# Minibinder substitutions against a nicotinamidase-related amidase from Micromonosporaceae

Target sequence: MARSYLGHVLPDRLDLKIEPTRTALLVVDMQNDFVHDDGYCAKAFGTAMVAGFQSVVAPIARLVAAARAAGVAVLYCRVVQHPDGSLASPVWLADNLRHGFEPLHCMRGTWGWEIVDELAPQPGDVVFEKLRRSAFVGTQLENLLRSRDIRSLVVTGVAGTGCVESTVRDAIERDYFTVVPADCIANNNAELTAACEPAFRALLAPEDWTTSDQVVAVWSGS

Starting binder: MSRRERRRKRREYLRSRIPSYAAFIAYAARALKKEKNPELRKQLAKLIERASKKLAKLIEELRR

Structure prediction before any mutation:
């Protein structure tokens, strides 16, 4: 049951928050260079590292299918680089290098920059690019959301303590209801993935830290 | 890297990706089996079809 407070209607259940016509599913950075066995991360850090990213591909694919079936907007963001360095900054480069990333991944137009085949965007989906962690920073995302009268986001993808977290925090600051299915976000290793839970539970209402099963149940009417 | 070494790495890649695609299809099939919503069933079936076509191409390449 939604309650009223100070002249506002406050949805307090998942089904009230992610009503299909006012909700977008955002798939963050599910690109070959991060996720694929033949991509940058697998080559640079080994296939054990990318196994966590790979584990969320199937549940995200199911969420995308459910979103399409229910008429929920599906948006993909991908990080992009250019070989001439024009999209980089000293802050961004230093941070990547500190984490062991030689930032040669996701060059525009390469296979590594493309979204993994299992999650391939379809006609009617939106694909946009970002240069930094948050999907809101320097992008068209908020314009795309406002044009569709969107008030809620379901955020998925990688990395949970990186681009996903930054995007979630920005969404909240822009007054979007923001929902995170725990089985649809992942980090570089199991320890970091487990560390997301307490941080997100502190940040999100109880119903907003959820699962793909629960989101699909709402959108499929079951 | 020699031509022989590139082919060996390609075959190693194929041997890892084929089971991954099979597991993905199995997941989608289990989801389809329990799903009652007709529009979602349709989307899951399309997902399986696309993944199956990709898997078949990988198997064909490995057999060469």
């Amino acid at each position: 049951m939604a309650r009223s407070y100070l002249g506002h209607v406050l949805p307090d259940r998942l089904d009230l928050k992610i009503e299909p016509t006012r909700t977008a599913l955002l798939v963050v950075d599910m690109q070959n260079d991060f996720v694929h066995d033949d991509g940058y991360c697998a080559k640079a850090f080994g296939t054990a590292m990318v196994a966590g990213f790979q584990s969320v591909v199937a549940p995200i694919a199911r969420l995308v299918a459910a979103a399409r079936a229910a008429g929920v907007a599906v948006l993909y963001c991908r990080v992009v680089q250019h070989p001439d360095g024009s999209l980089a900054s000293p802050v961004w480069l230093a941070d990547n290098l500190r984490h062991g990333f030689e930032p040669l991944h996701c060059m525009r137009g390469t296979w590594g920059w493309e979204i993994v085949d299992e999650l391939a965007p379809q006609p009617g989906d939106v694909v946009f690019e970002k240069l930094r962690r948050s999907a809101f920073v320097g992008t068209q995302l908020e314009n795309l959301l406002r044009s569709r009268d969107i008030r809620s986001l379901v955020v998925t993808g990688v990395a949970g303590t990186g681009c996903v977290e930054s995007t979630v925090r920005d969404a909240i600051e822009r007054d979007y209801f923001t929902v995170v299915p725990a089985d649809c976000i992942a980090n570089n290793n199991a320890e970091l993935t487990a560390a997301c839970e307490p941080a997100f539970r502190a940040l999100l209402a109880p119903e907003d830290w959820t699962t793909s099963d629960q989101v699909v149940a709402v959108w499929s009417g079951s | 890297m020699s031509r022989r070494e590139r082919r060996r790495k390609r075959r190693e890649y194929l041997r890892s990706r084929i089971p991954s695609y099979a597991a993905f299809i199995a997941y989608a099939a289990r989801a389809l089996k329990k799903e009652k919503n007709p529009e979602l069933r349709k989307q899951l079936a399309k997902l399986i079809e696309r993944a199956s076509k990709k898997l078949a191409k990988l198997i064909e390449e490995l057999r060469r």

All structures and binding effects here are computed, and none of the binders has been made or tested.

## The helical face and target Asp117

The first variant combines Tyr27→Glu in binder helix 1 with Leu40→Ser in helix 2. Tyr27 lies against target Ala58, Pro59 and Arg62, and Leu40 covers target Ala65, Ala66 and Ala69. The pair is predicted to weaken binding greatly, and the starting design remains the running best. The variant cannot be placed reliably on the target. Polar side chains probably suit this largely nonpolar surface poorly, although the two effects cannot be separated.

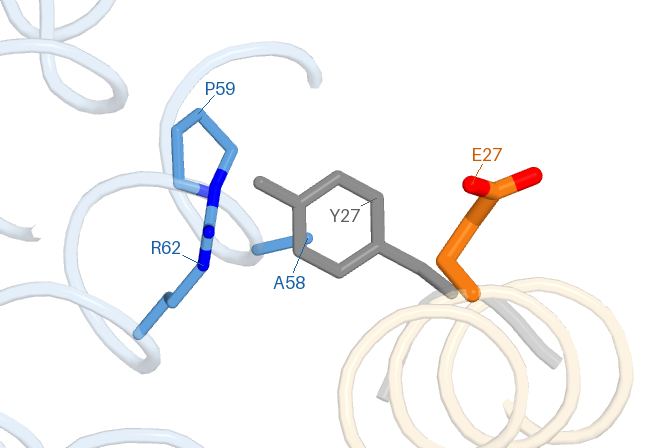
Tyr27→Glu overlaid on the earlier pose near target Ala58, Pro59 and Arg62, with the old side chain gray, the new one orange and target residues blue. Dashes in these pictures mark polar contacts in a single prediction; the text goes by what most predictions agree on, which may be fewer bonds.

Lys54→Ser replaces a helix 2 lysine that forms a salt bridge with target Asp117. Predicted binding is sharply reduced, and the substitution is dropped. No dependable binding position emerges, plausibly because serine has neither the charge nor the reach to hold the aspartate.

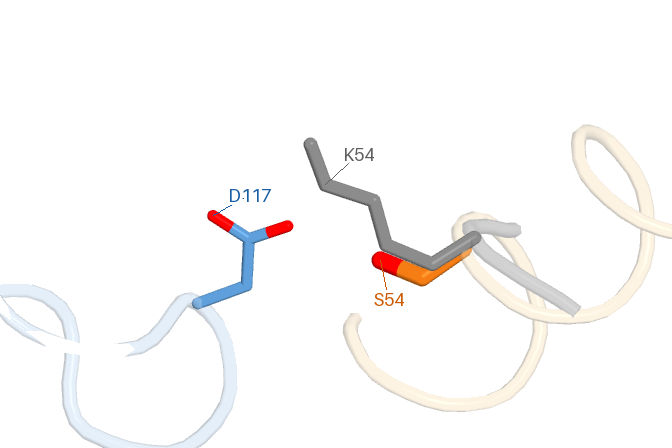
Lys54→Ser beside target Asp117.

Ala51→Phe enlarges a helix 2 residue that has no consistent target contact. It is expected to help, and this variant becomes the running best. The ring rests against target Asp117 and Glu118, probably covering surface that alanine cannot reach. The gain comes even though binder Tyr21, Gln43 and Leu47 loosen their contacts with target Glu118, Arg68 and Ala61, respectively.

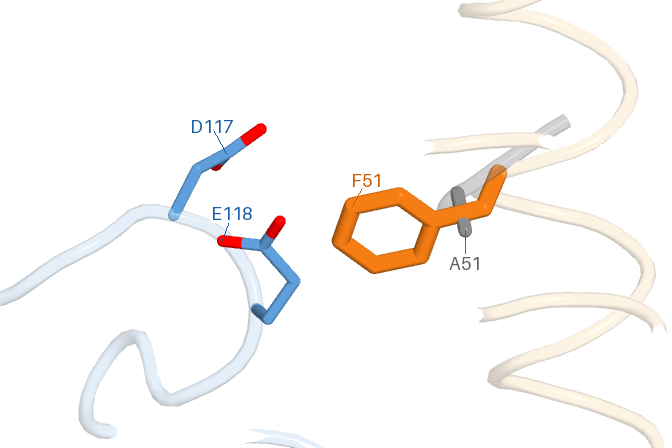
Ala51→Phe with target Asp117 and Glu118.

## Helix 1 and the surface it covers

Ser16→Arg alters a residue that, in the running best, only grazes target Asp37. Predicted binding is essentially unchanged, so serine stays. The arginine forms salt bridges with target Asp37 and Asp38, but their benefit may be offset by the cost of desolvating and ordering a long, charged side chain.

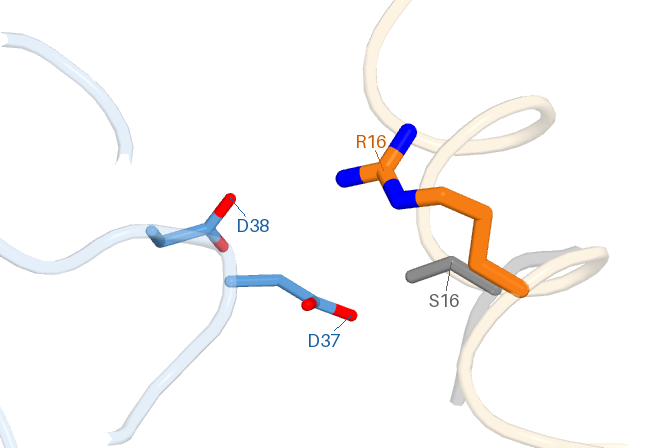
Ser16→Arg with target Asp37 and Asp38.

The next variant pairs Ala28→Leu with Arg30→Lys, at positions that make no lasting contact with the target. Together they are predicted to strengthen binding, and both are carried forward. Leu28 brushes target Ala58, while Lys30 stays unengaged. Binder Tyr21, Phe24 and Ala31 pick up contacts with target Glu118, Val57 and Arg62, respectively. The helix may sit more snugly, but neither substitution can be credited alone.

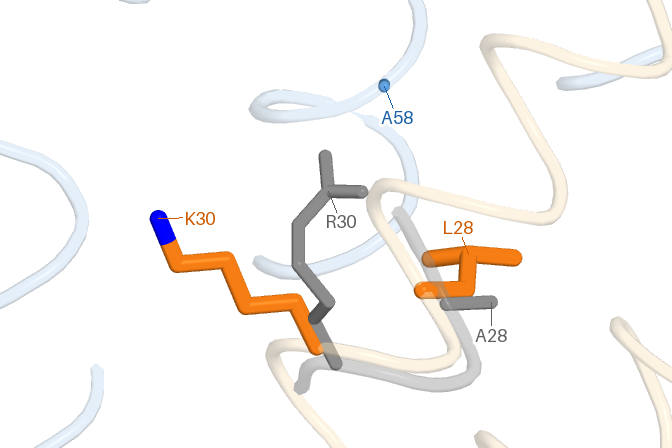
Ala28→Leu and Arg30→Lys, with target Ala58.

Tyr27→Met exchanges the ring lying across target Ala58, Pro59 and Arg62 for a flexible, nonpolar chain. This is expected to hurt considerably, and tyrosine is retained. Methionine keeps only the Ala58 contact, and binder Phe24 loses target Val57. Hydrophobicity alone seems insufficient here, and the breadth of the ring probably matters.

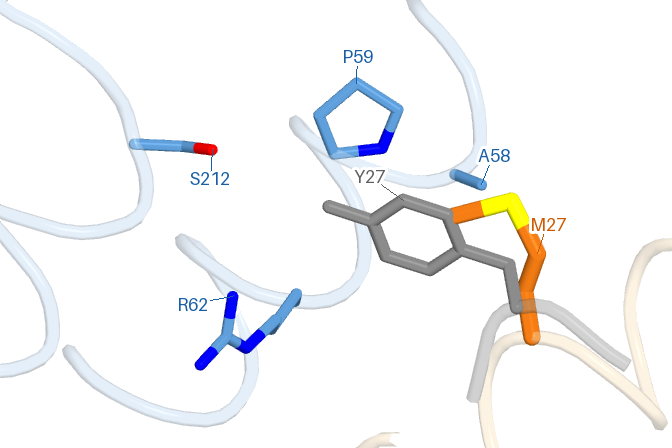
Tyr27→Met with target Ala58, Pro59, Arg62 and Ser212.

Ser20→Lys lengthens a residue in marginal contact with target Glu118. Predicted binding is improved, and Lys20 joins the running best. The lysine lies along target Asp37, forms a salt bridge with it and donates a hydrogen bond to target Gln54. Its reach and charge probably account for the gain. Elsewhere, binder Gln43 gains contact with target Ala69, while Phe24 loses target Val57.

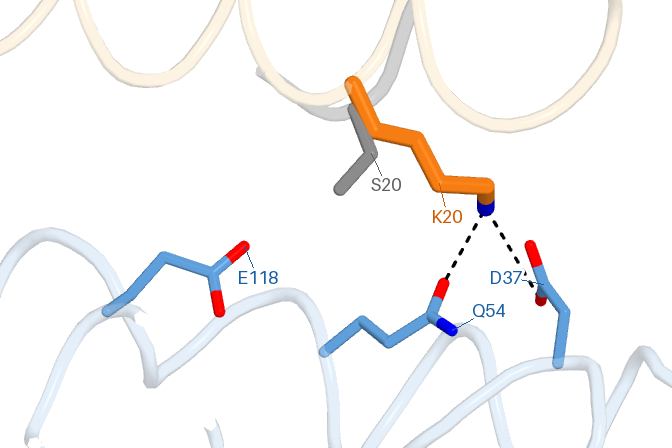
Ser20→Lys with target Asp37, Gln54 and Glu118.

Tyr13→Arg and Arg17→Asp are introduced together. Tyr13 rests on target His36 and Asp38, while Arg17 contacts target His36 and forms a salt bridge with target Glu118. The combination is predicted to weaken binding severely and is discarded. The resulting complex is too uncertain to assign contacts. An aspartate would put negative charge near Glu118, a likely penalty, though loss of the tyrosine ring may also contribute.

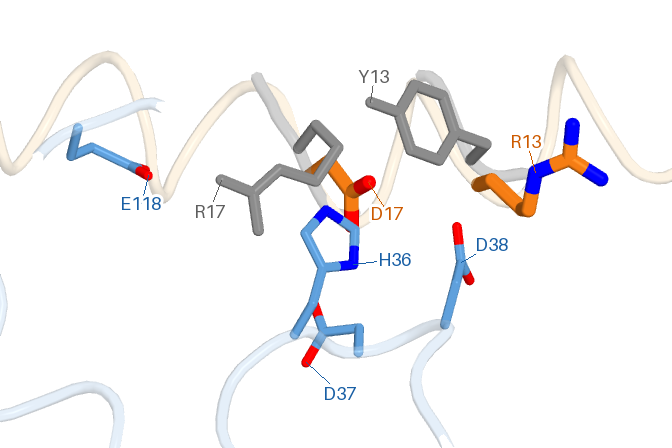
Tyr13→Arg and Arg17→Asp overlaid on the earlier pose near target His36, Asp37, Asp38 and Glu118.

## Helix 2 along the target alanines

Gln43→Glu adds a charge to a residue that touches target Ala65 and Ala69. Predicted binding holds steady, and the running best keeps glutamine. Glutamate makes the same contacts, which suggests that the shared shape matters more than the charge.

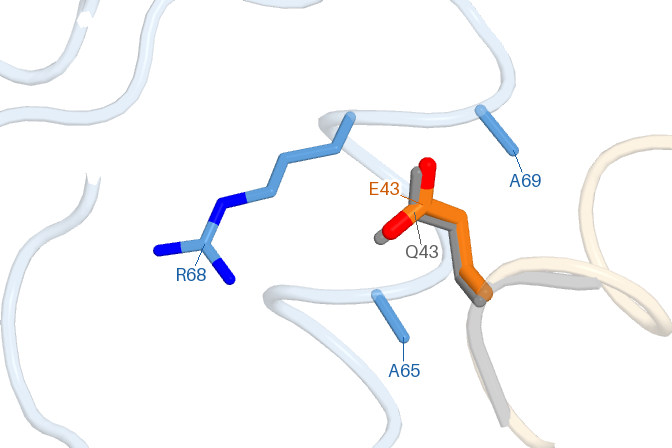
Gln43→Glu with target Ala65, Arg68 and Ala69.

Leu47→Gln puts a polar group where leucine lightly touches target Ala61 and Ala65. It is expected neither to help nor to hurt, and is not adopted. Glutamine makes only a faint contact with target Arg68. The leucine apparently contributes little in this design, leaving little to lose.

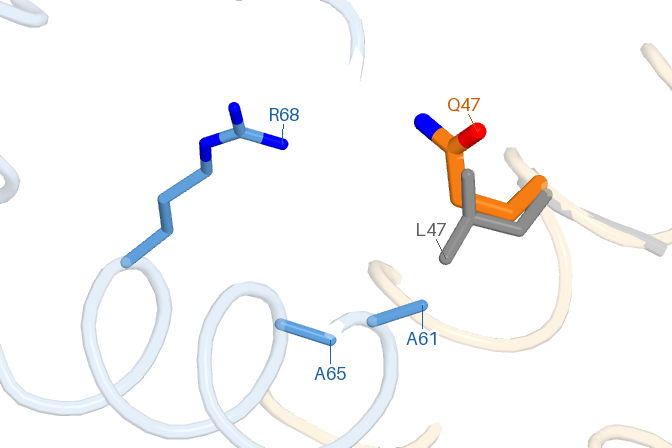
Leu47→Gln with target Ala61, Ala65 and Arg68.

## The loops around target Asp37 and Glu118

Arg17→Leu changes the helix 1 residue that lies against target His36 and pairs with target Glu118. Predicted binding falls steeply, so arginine remains. The variant has no well-defined position on the target. Since neither leucine nor the earlier aspartate can pair with Glu118, a long, positive side chain appears important here.

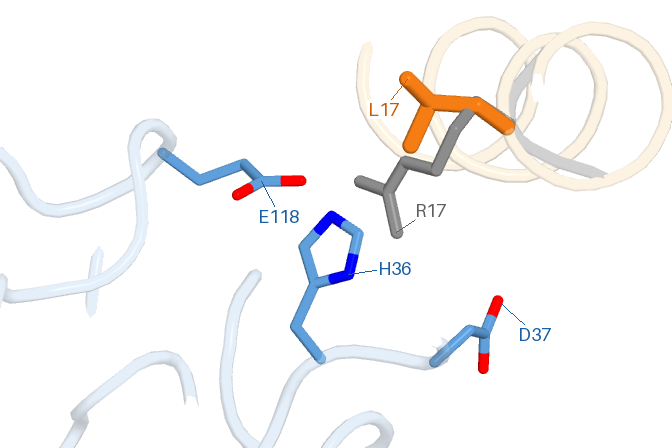
Arg17→Leu overlaid on the earlier pose near target His36, Asp37 and Glu118.

Lys20→Arg swaps the basic group that engages target Asp37 and Gln54. The variant is level with the running best in predicted binding, and lysine is kept. Arginine preserves the salt bridge and touches Gln54 without the hydrogen bond. Binder Arg17 gains a hydrogen bond to target His36 and Phe24 regains target Val57, while Ser16 loses a hydrogen bond to target Asp37. Either long, positive residue seems to serve.

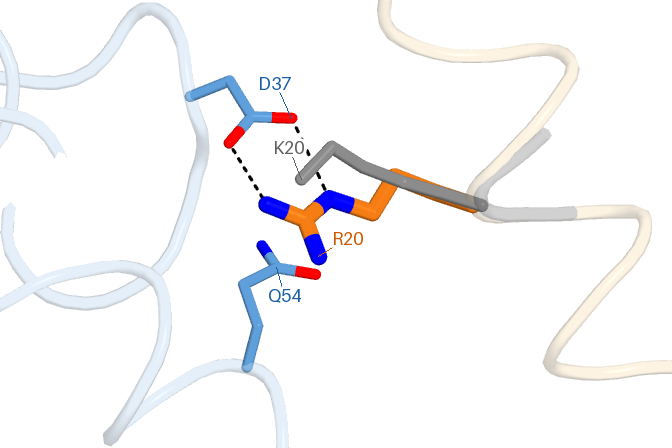
Lys20→Arg with target Asp37 and Gln54.

## The binder loop and the flanking helices

Glu35→Leu, in the binder loop, is combined with Gln43→Ile. Glu35 skims target Val216 and Ser220, and Gln43 contacts target Ala65 and Ala69. The pair is expected to hurt substantially and is set aside. Neither new residue holds a target contact, and the distant salt bridge from binder Lys20 to target Asp37 disappears. The binder may have shifted, but the contacts do not show which substitution is responsible.

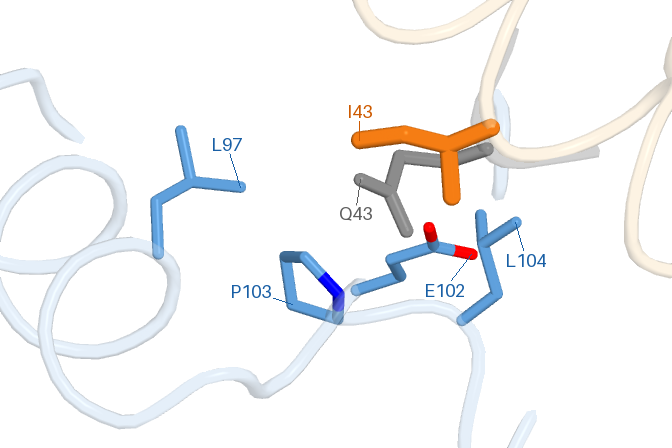
Gln43→Ile with the earlier binder overlaid on the new pose, near target Leu97, Glu102, Pro103 and Leu104.

Glu39→Lys accompanies Gln43→Glu in helix 2, where both original residues touch target Ala69 and Gln43 also touches target Ala65. Predicted binding is about the same, and neither is retained. These contacts all persist, probably because alanine meets the carbon portion of each side chain and is indifferent to the charge at its tip.

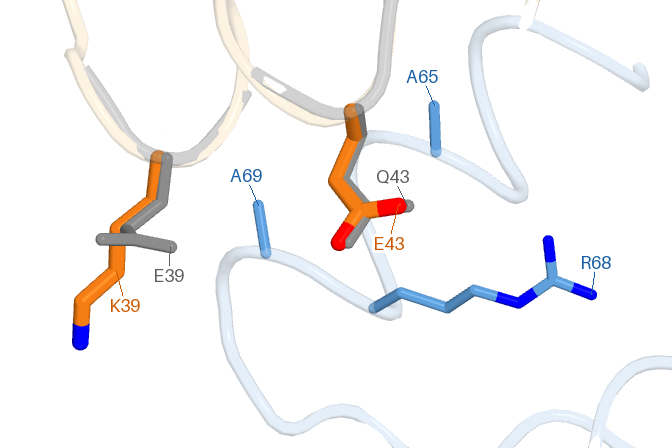
Glu39→Lys and Gln43→Glu with target Ala65, Arg68 and Ala69.

Arg8→Glu reverses a charge early in helix 1, at a residue with no regular target contact. There is no appreciable change in predicted binding, and arginine stays. Glutamate is likewise unengaged, consistent with a position outside the interface.

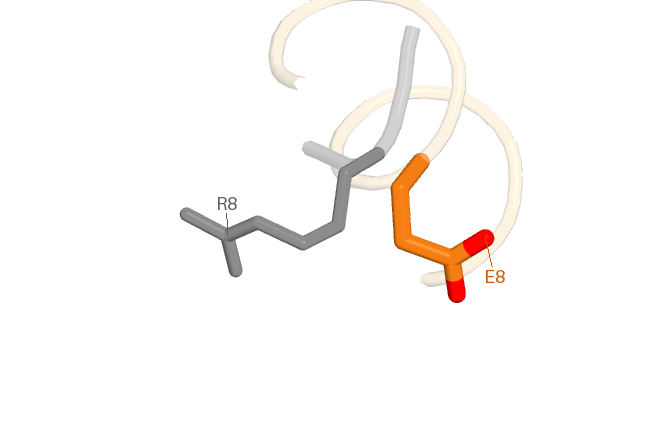
Arg8→Glu, with no target residue close enough to be drawn.

Leu47→Ile moves the branch point of a side chain that lightly touches target Ala61 and Ala65. Predicted binding is effectively unchanged, so leucine is kept. Isoleucine makes the same light contacts, while binder Phe24, Leu28 and Leu44 gain contacts with target Val57, Arg62 and Ala65, respectively. As with glutamine, the result suggests a tolerant position.

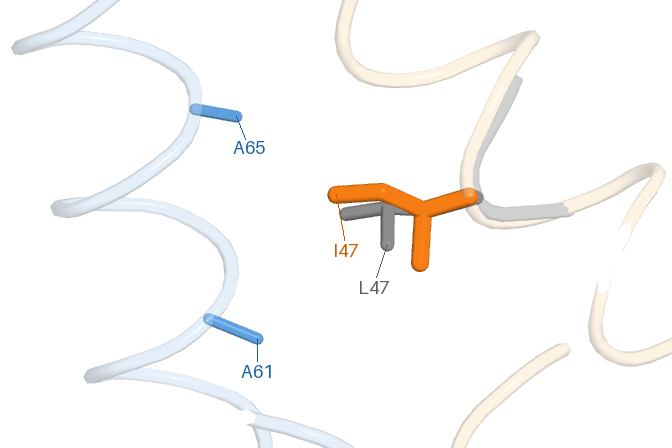
Leu47→Ile with target Ala61 and Ala65.

## The complete interface

The best design overall carries Ser20→Lys, Ala28→Leu, Arg30→Lys and Ala51→Phe. Its predicted binding is greatly improved over the start, and its interface is modelled with confidence.

Final binder: MSRRERRRKRREYLRSRIPKYAAFIAYLAKALKKEKNPELRKQLAKLIERFSKKLAKLIEELRR

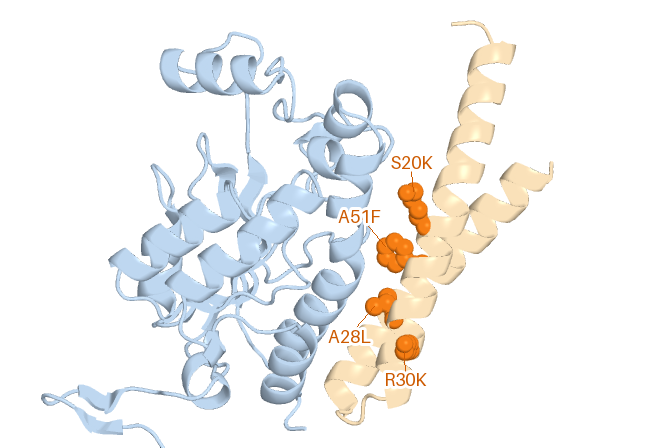
The final complex, with the target pale blue, the binder pale orange and side chains that differ from the start as orange spheres.

The predictions favor long, positive binder side chains facing the target's acidic loops: Arg17 for Glu118, lysine or arginine at position 20 for Asp37, and Lys54 for Asp117. They also favor aromatic rings, with Phe51 against target Asp117 and Glu118, and Tyr27 across target Ala58, Pro59 and Arg62. Binder Tyr13, Phe24 and Leu40 cover further surface, though their individual contributions are not isolated, and Leu28 and Lys30 are favored only as a pair.

Binder positions 8, 16, 39 and 47 tolerate the substitutions tried, and position 43 accepts glutamate. An added salt bridge, as at position 16, does not guarantee a predicted gain. The changes to avoid are removing the positive charge at position 17 or 54, replacing the ring at position 27, and combining Leu35 with Ile43.